Editing an antibody Fv against the UPF0250 protein DPBNPPHM_04127

The target was the UPF0250 protein DPBNPPHM_04127 from Gammaproteobacteria, or possibly one domain of it. Its binding site spanned strands, a helical face and nearby loops.

Target sequence: MAKPVNQEPPKIEFPCRYSIRVLGEGHDQFIDRVVEIIQGHAPELKREHAKAKNSSKGTWLSVHVVIDATGEEQLAAIHMSLKAYASVKMVI

Starting antibody Fv: VH: QVQLQQWGAGLLKPSETLSLTCAVYGGSVSSYSWSWIRQPPGKGLEWIGEIDPDGSTNYNPSLKSRVTMSVDTSKNQFSLKVSSVTAADTAVYFCARIRSYRHSLDVWGKGTTVTVSS VL: QSVLTQPPSASGTPGQRVSISCSGSSSDFGDDPVWWYQQLPGTAPKLLIFHNKFRPSGVPDRFSGSKSGTSASLAISGLRSEDEADYYCAALLIEEIVRVFGTGTKVTVL

Binder residues are marked HC (heavy chain) or LC (light chain), and unmarked residues belong to the target. Numbering is sequential along each chain and follows no antibody scheme. All structures and outcomes were computed, with each verdict resting on a score for the predicted interface rather than on an experiment.

At the start, CDR-H3 placed HC Y101 against Y18 and the helical residues E72, L75, A76 and H79. LC F50 met I12, and LC H51 and LC F54 met Y18. CDR-L3 covered L23, M90, I92 and the loop from S55 to W60. Each round edited the working design, meaning the best one so far.

In round 1, HC H103Q scored above the starting Fv and became the working design. Histidine and glutamine both hydrogen-bonded to the backbone of V91. The flexible amide may have suited that strand better, but the contacts showed no clear cause.

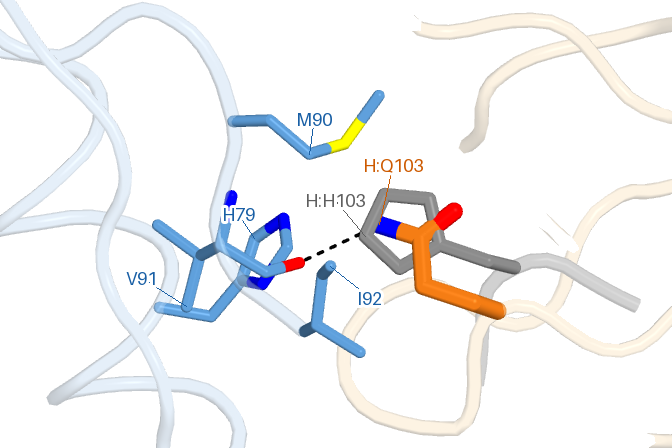
HC H103Q is shown with the old side chain in gray, the new one in orange and target residues H79, M90, V91 and I92 in blue. Here and below, any dashes link polar atoms that lie close in one sampled model; some don't hold up in repeat predictions, and the text doesn't count them.

Round 2 tried LC I97Q, and computed binding went down. This CDR-L3 isoleucine had rested against W60, K89 and M90, whereas glutamine touched L23 and M90. The backbone of LC E95 also lost its hydrogen bond to W60. A polar amide was probably a poor match for this largely nonpolar patch.

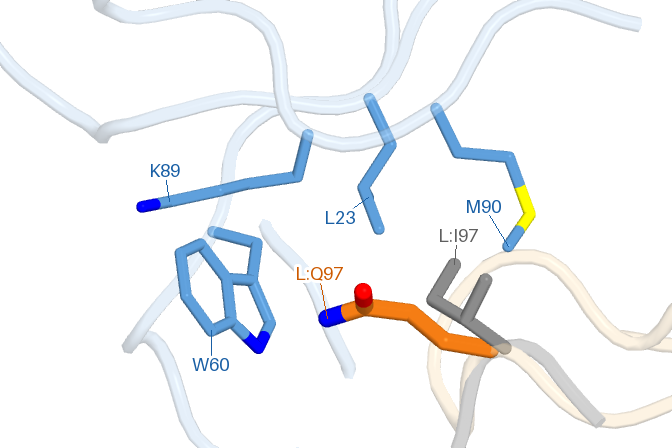
LC I97Q is shown with target residues L23, W60, K89 and M90.

The round 3 pair, HC V107F/LC I94T, was inferior by the score. Phenylalanine reached Q7, E8 and P9 from a CDR-H3 position that had made no lasting contact. Threonine stayed against L23 but lacked the backbone hydrogen bond that LC I94 had made to W60. That loss may have outweighed the new contacts, though neither edit was tested alone.

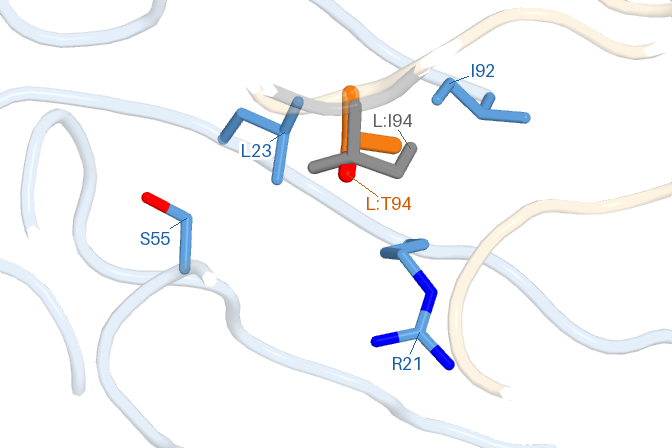
LC I94T is shown with target residues R21, L23, S55 and I92.

LC H51I, in round 4, left computed binding about level and was not kept. At this stage the CDR-L2 histidine only grazed Y18 and I92, and isoleucine only grazed I92, so there was presumably little to lose.

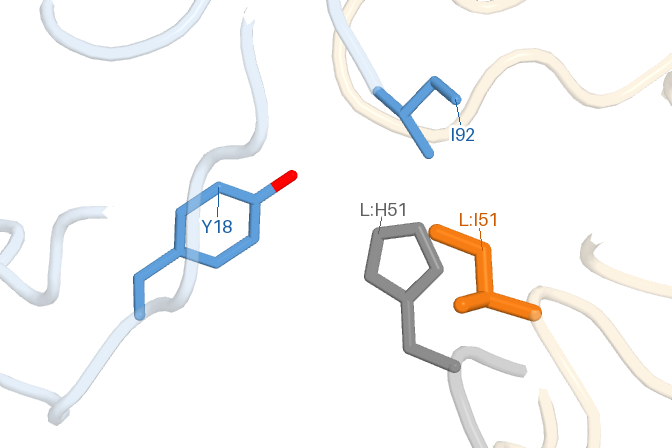
LC H51I is shown with target residues Y18 and I92.

With LC E95D/I97R in round 5, the modelled interface deteriorated. Aspartate preserved the hydrogen bonds from CDR-L3 to the S55 to W60 loop, and LC E96 gained a salt bridge to K57. Arginine kept M90 but gave up W60 and K89. The charge at LC 97 seems the likelier cause, although the pair cannot be separated.

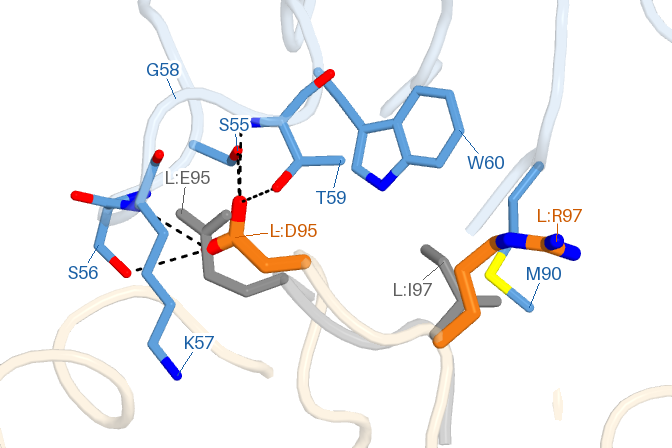
LC E95D/I97R is shown with the target's S55 to W60 loop and M90.

Round 6 introduced HC D106F, which was predicted to destabilize the complex. The CDR-H3 aspartate had lain against P10, and phenylalanine touched both P9 and P10. These contacts do not explain the decline, but they show that touching more of the target need not help.

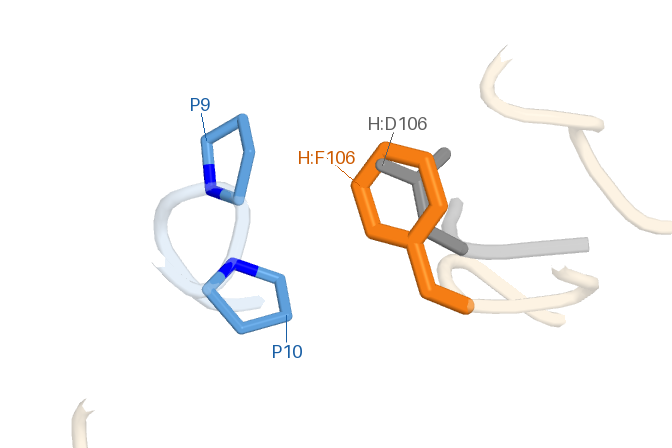
HC D106F is shown with target residues P9 and P10.

In round 7, LC V98I scored about the same as the working design and was set aside. Neither side chain at this CDR-L3 position engaged the target consistently. HC Y101 lost contact with A76 at no evident cost.

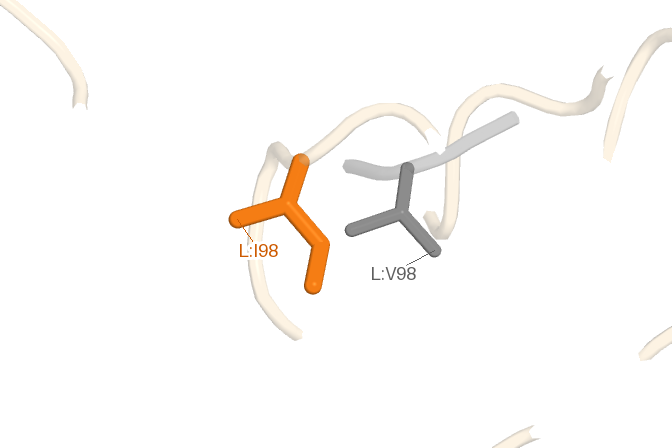
LC V98I is shown with no target residue near enough to draw.

HC R99N made little difference to the score in round 8 and was not carried forward. The CDR-H3 arginine had formed a salt bridge with E72, while asparagine found no regular partner, and HC Q103 lost its bond to V91. The salt bridge therefore appeared dispensable, as can happen when water competes for the charges.

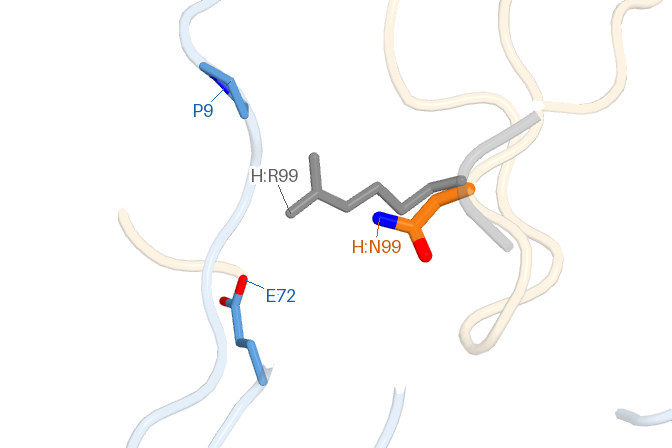
HC R99N is shown with target residues P9 and E72.

Round 9 combined HC D106I/LC I97K and scored far below the working design. HC D106 had touched P10, and LC I97 had touched W60, K89 and M90. The edited Fv could not be placed reliably on the target, so there were no new contacts to interpret and no way to divide the blame.

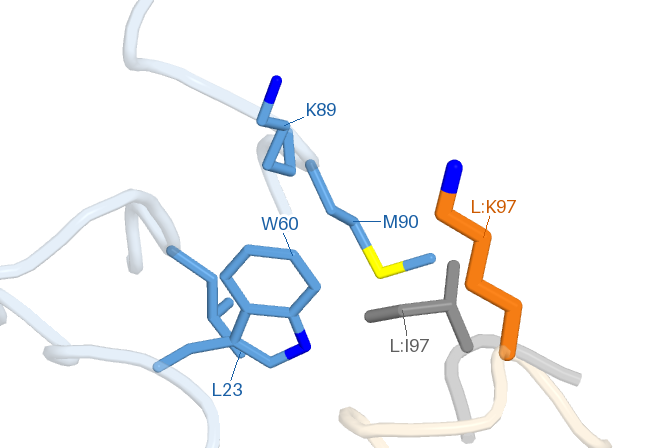
LC I97K is shown with target residues L23, W60, K89 and M90.

After HC Y101K in round 10, computed binding went down. Tyrosine had fitted against I12, Y18, E72, L75 and A76 and hydrogen-bonded to E72. Lysine reached only A76 and H79, the binder shifted, and the salt bridge from HC R99 to E72 disappeared. A slender charged chain apparently could not replace a broad ring here, even with a glutamate nearby.

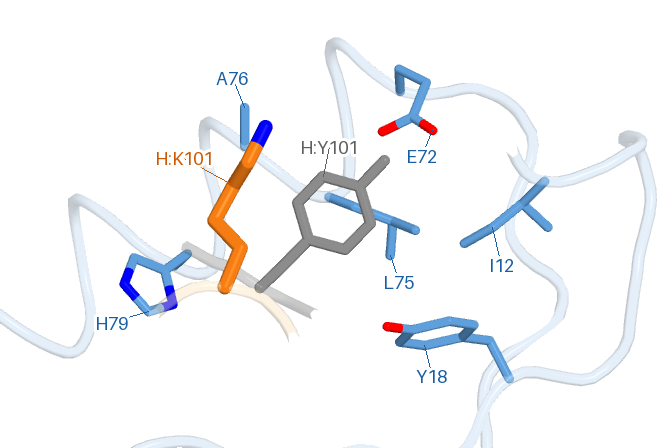
HC Y101K is shown with target residues I12, Y18, E72, L75, A76 and H79.

Round 11 tested HC R99H, and the modelled interface improved, so the edit joined the working design. Like asparagine, histidine gave up the E72 salt bridge and made no stable contact itself. This time the binder shifted: the HC S100 backbone hydrogen-bonded to H79, LC D28 formed a salt bridge with K53, and LC P33 met R21. Meanwhile HC R102 left K11 and I12, and HC Q103 lost its V91 bond. Since asparagine had been neutral, the gain probably came from the new seating rather than simply from removing arginine.

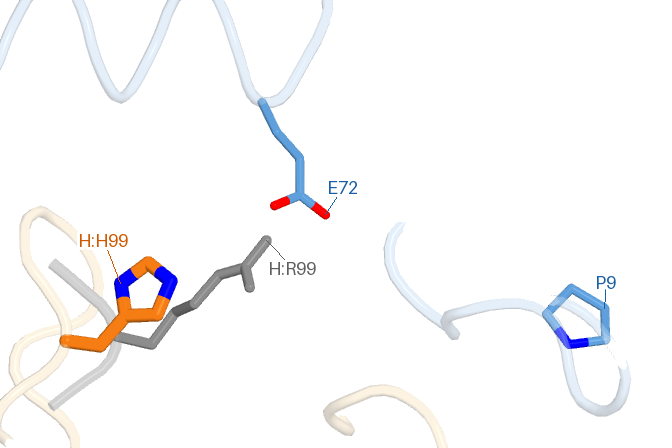
HC R99H is shown with target residues P9 and E72.

In round 12, HC Y101W/LC D32E was superior by the score, and both edits were carried forward. Tryptophan lost tyrosine's hydrogen bond to E72 but still lay along E72, L75, A76 and H79, and it also reached Y18. In CDR-L1, glutamate brushed R21 and I92, where aspartate had made no persistent contact. The larger ring spanning helix and strand is a plausible explanation, but neither edit was isolated.

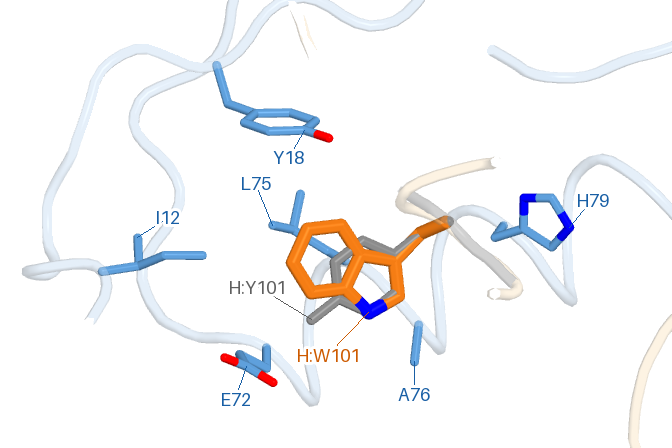
HC Y101W is shown with target residues I12, Y18, E72, L75, A76 and H79.

LC F50R sent computed binding sharply down in round 13. This framework phenylalanine had leaned on I12, whereas arginine hydrogen-bonded to Y18. Contacts also vanished between HC W101 and Y18, LC P33 and R21, and LC W35 and I92. The new bond apparently could not repay the disruption of a mostly nonpolar cluster.

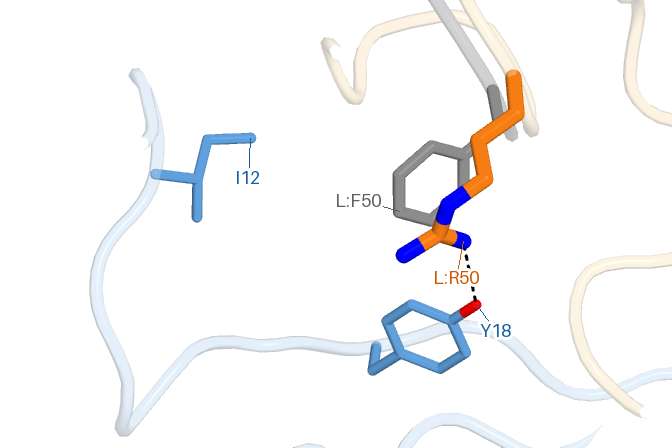
LC F50R is shown with target residues I12 and Y18.

Round 14 brought LC R55F/I97W, and the modelled interface deteriorated greatly. In CDR-L2, phenylalanine exchanged arginine's faint contact with P10 and I12 for contact with K11. Tryptophan retained W60 and K89 but lost L23, while LC L92 left M90 and LC E95 lost its backbone bond to W60. The bulky ring may have crowded CDR-L3, though either edit could have contributed.

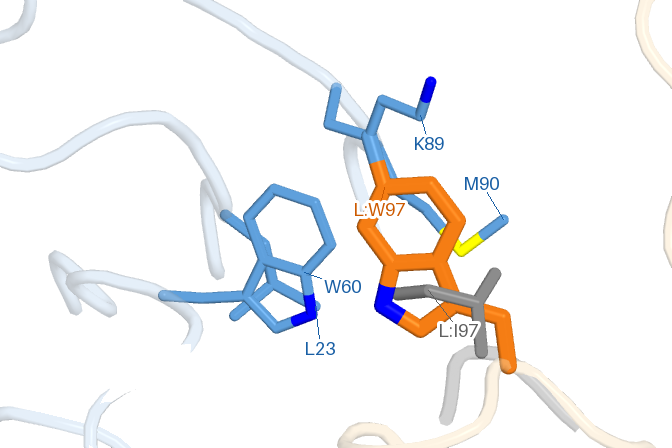
LC I97W is shown with target residues L23, W60, K89 and M90.

LC H51Y/R55W, in round 15, was far inferior by the score. By now LC H51 both rested on Y18 and hydrogen-bonded to it. Tyrosine touched Y18 and I92 without that bond, and tryptophan settled on P9 and P10, where arginine had skimmed P10 and I12. LC F50 lost I12 and LC W35 lost I92, suggesting that the larger rings displaced their neighbours.

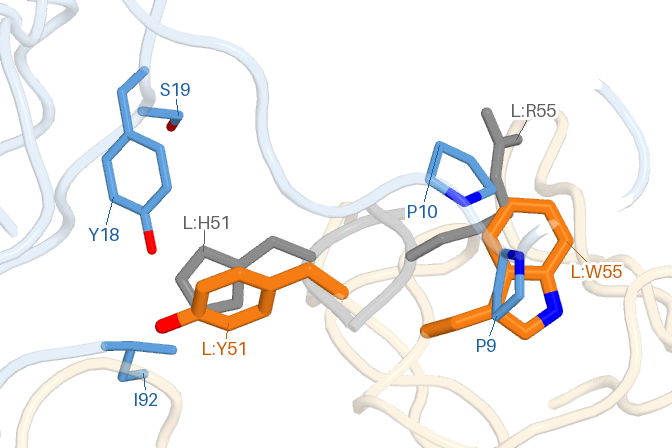
LC H51Y/R55W is shown with target residues P9, P10, Y18, S19 and I92.

In round 16, LC F50L scored below the working design. Leucine only brushed I12 and Y18, where phenylalanine had sat firmly against I12, and new contacts from HC R102 and HC D106 to P10 did not compensate. Staying nonpolar cost less than arginine had, but the ring's size or shape seemed to matter too.

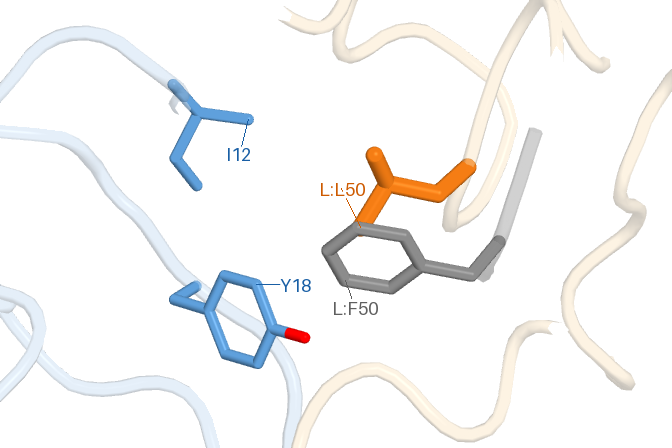
LC F50L is shown with target residues I12 and Y18.

The round 17 edits, LC H51L/R55S, were predicted to destabilize the complex. Leucine stayed against Y18, but its side chain could not hydrogen-bond. Serine replaced arginine's light contacts with a bond between its backbone and that of K11. Elsewhere HC W101 lost H79 and LC D31 lost its salt bridge to K53, so the cost may have been spread across the interface.

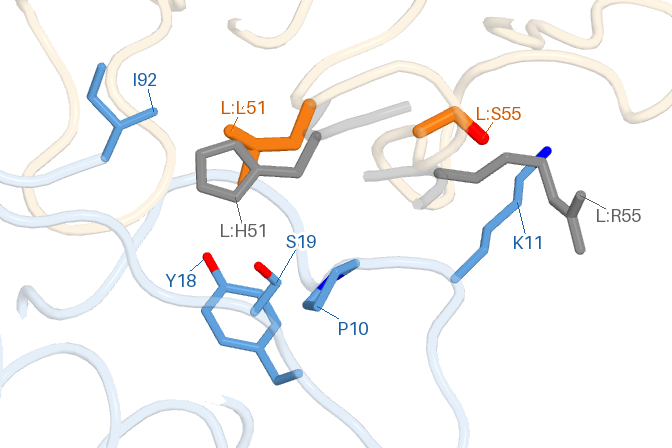
LC H51L/R55S is shown with target residues P10, K11, Y18, S19 and I92.

Round 18 tried LC H51Y alone, and it scored far below the working design. Tyrosine left histidine's partner Y18 to lie against I92 and hydrogen-bond to its backbone, while LC W35 lost I92. This edit thus sufficed for a large drop without LC R55W. Isoleucine had been tolerated here in round 4, perhaps because histidine was then only loosely engaged with Y18.

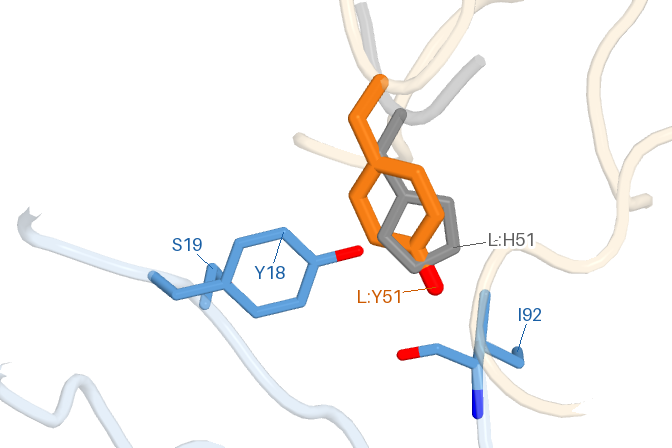
LC H51Y is shown with target residues Y18, S19 and I92.

The best design overall was the working design from round 12, carrying HC R99H/Y101W/H103Q and LC D32E. It scored far above the start, and its interface was predicted with confidence.

Final sequence: VH: QVQLQQWGAGLLKPSETLSLTCAVYGGSVSSYSWSWIRQPPGKGLEWIGEIDPDGSTNYNPSLKSRVTMSVDTSKNQFSLKVSSVTAADTAVYFCARIHSWRQSLDVWGKGTTVTVSS VL: QSVLTQPPSASGTPGQRVSISCSGSSSDFGDEPVWWYQQLPGTAPKLLIFHNKFRPSGVPDRFSGSKSGTSASLAISGLRSEDEADYYCAALLIEEIVRVFGTGTKVTVL

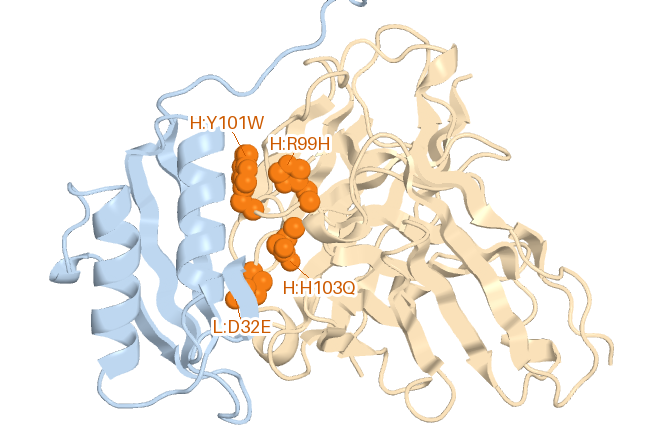
The whole final complex is shown with the target in pale blue, the binder in pale orange and the side chains that differ from the start as orange spheres.

Against this target, the predictions favor a broad aromatic ring at HC 101, covering Y18 and the helical face from E72 to H79, with HC R102 beside it pairing with E72. Tryptophan did best there, though only tested together with LC D32E. They also favor histidine at HC 99, which seemed to act through the binder's seating, and glutamine at HC 103.

On the light chain, the predictions favor phenylalanine at LC 50 against I12, histidine at LC 51 bonded to Y18, and a nonpolar, medium-sized isoleucine at LC 97 against L23, W60 and K89. LC I94 and LC E95 held the S55 to W60 loop, the latter through hydrogen bonds. LC P33, LC W35 and LC L92 surrounded I92, although these positions were never edited.

The predictions argue against lysine at HC 101, a charged or smaller side chain at LC 50, and tyrosine at LC 51. Every design with a polar, charged or bulky replacement at LC 97 scored lower, though only glutamine was tried alone. So did every design that edited HC D106 or LC R55, mostly in pairs. Extra contacts with the target's Q7 to K11 stretch repeatedly accompanied lower scores and did not appear worth disturbing the central nonpolar packing.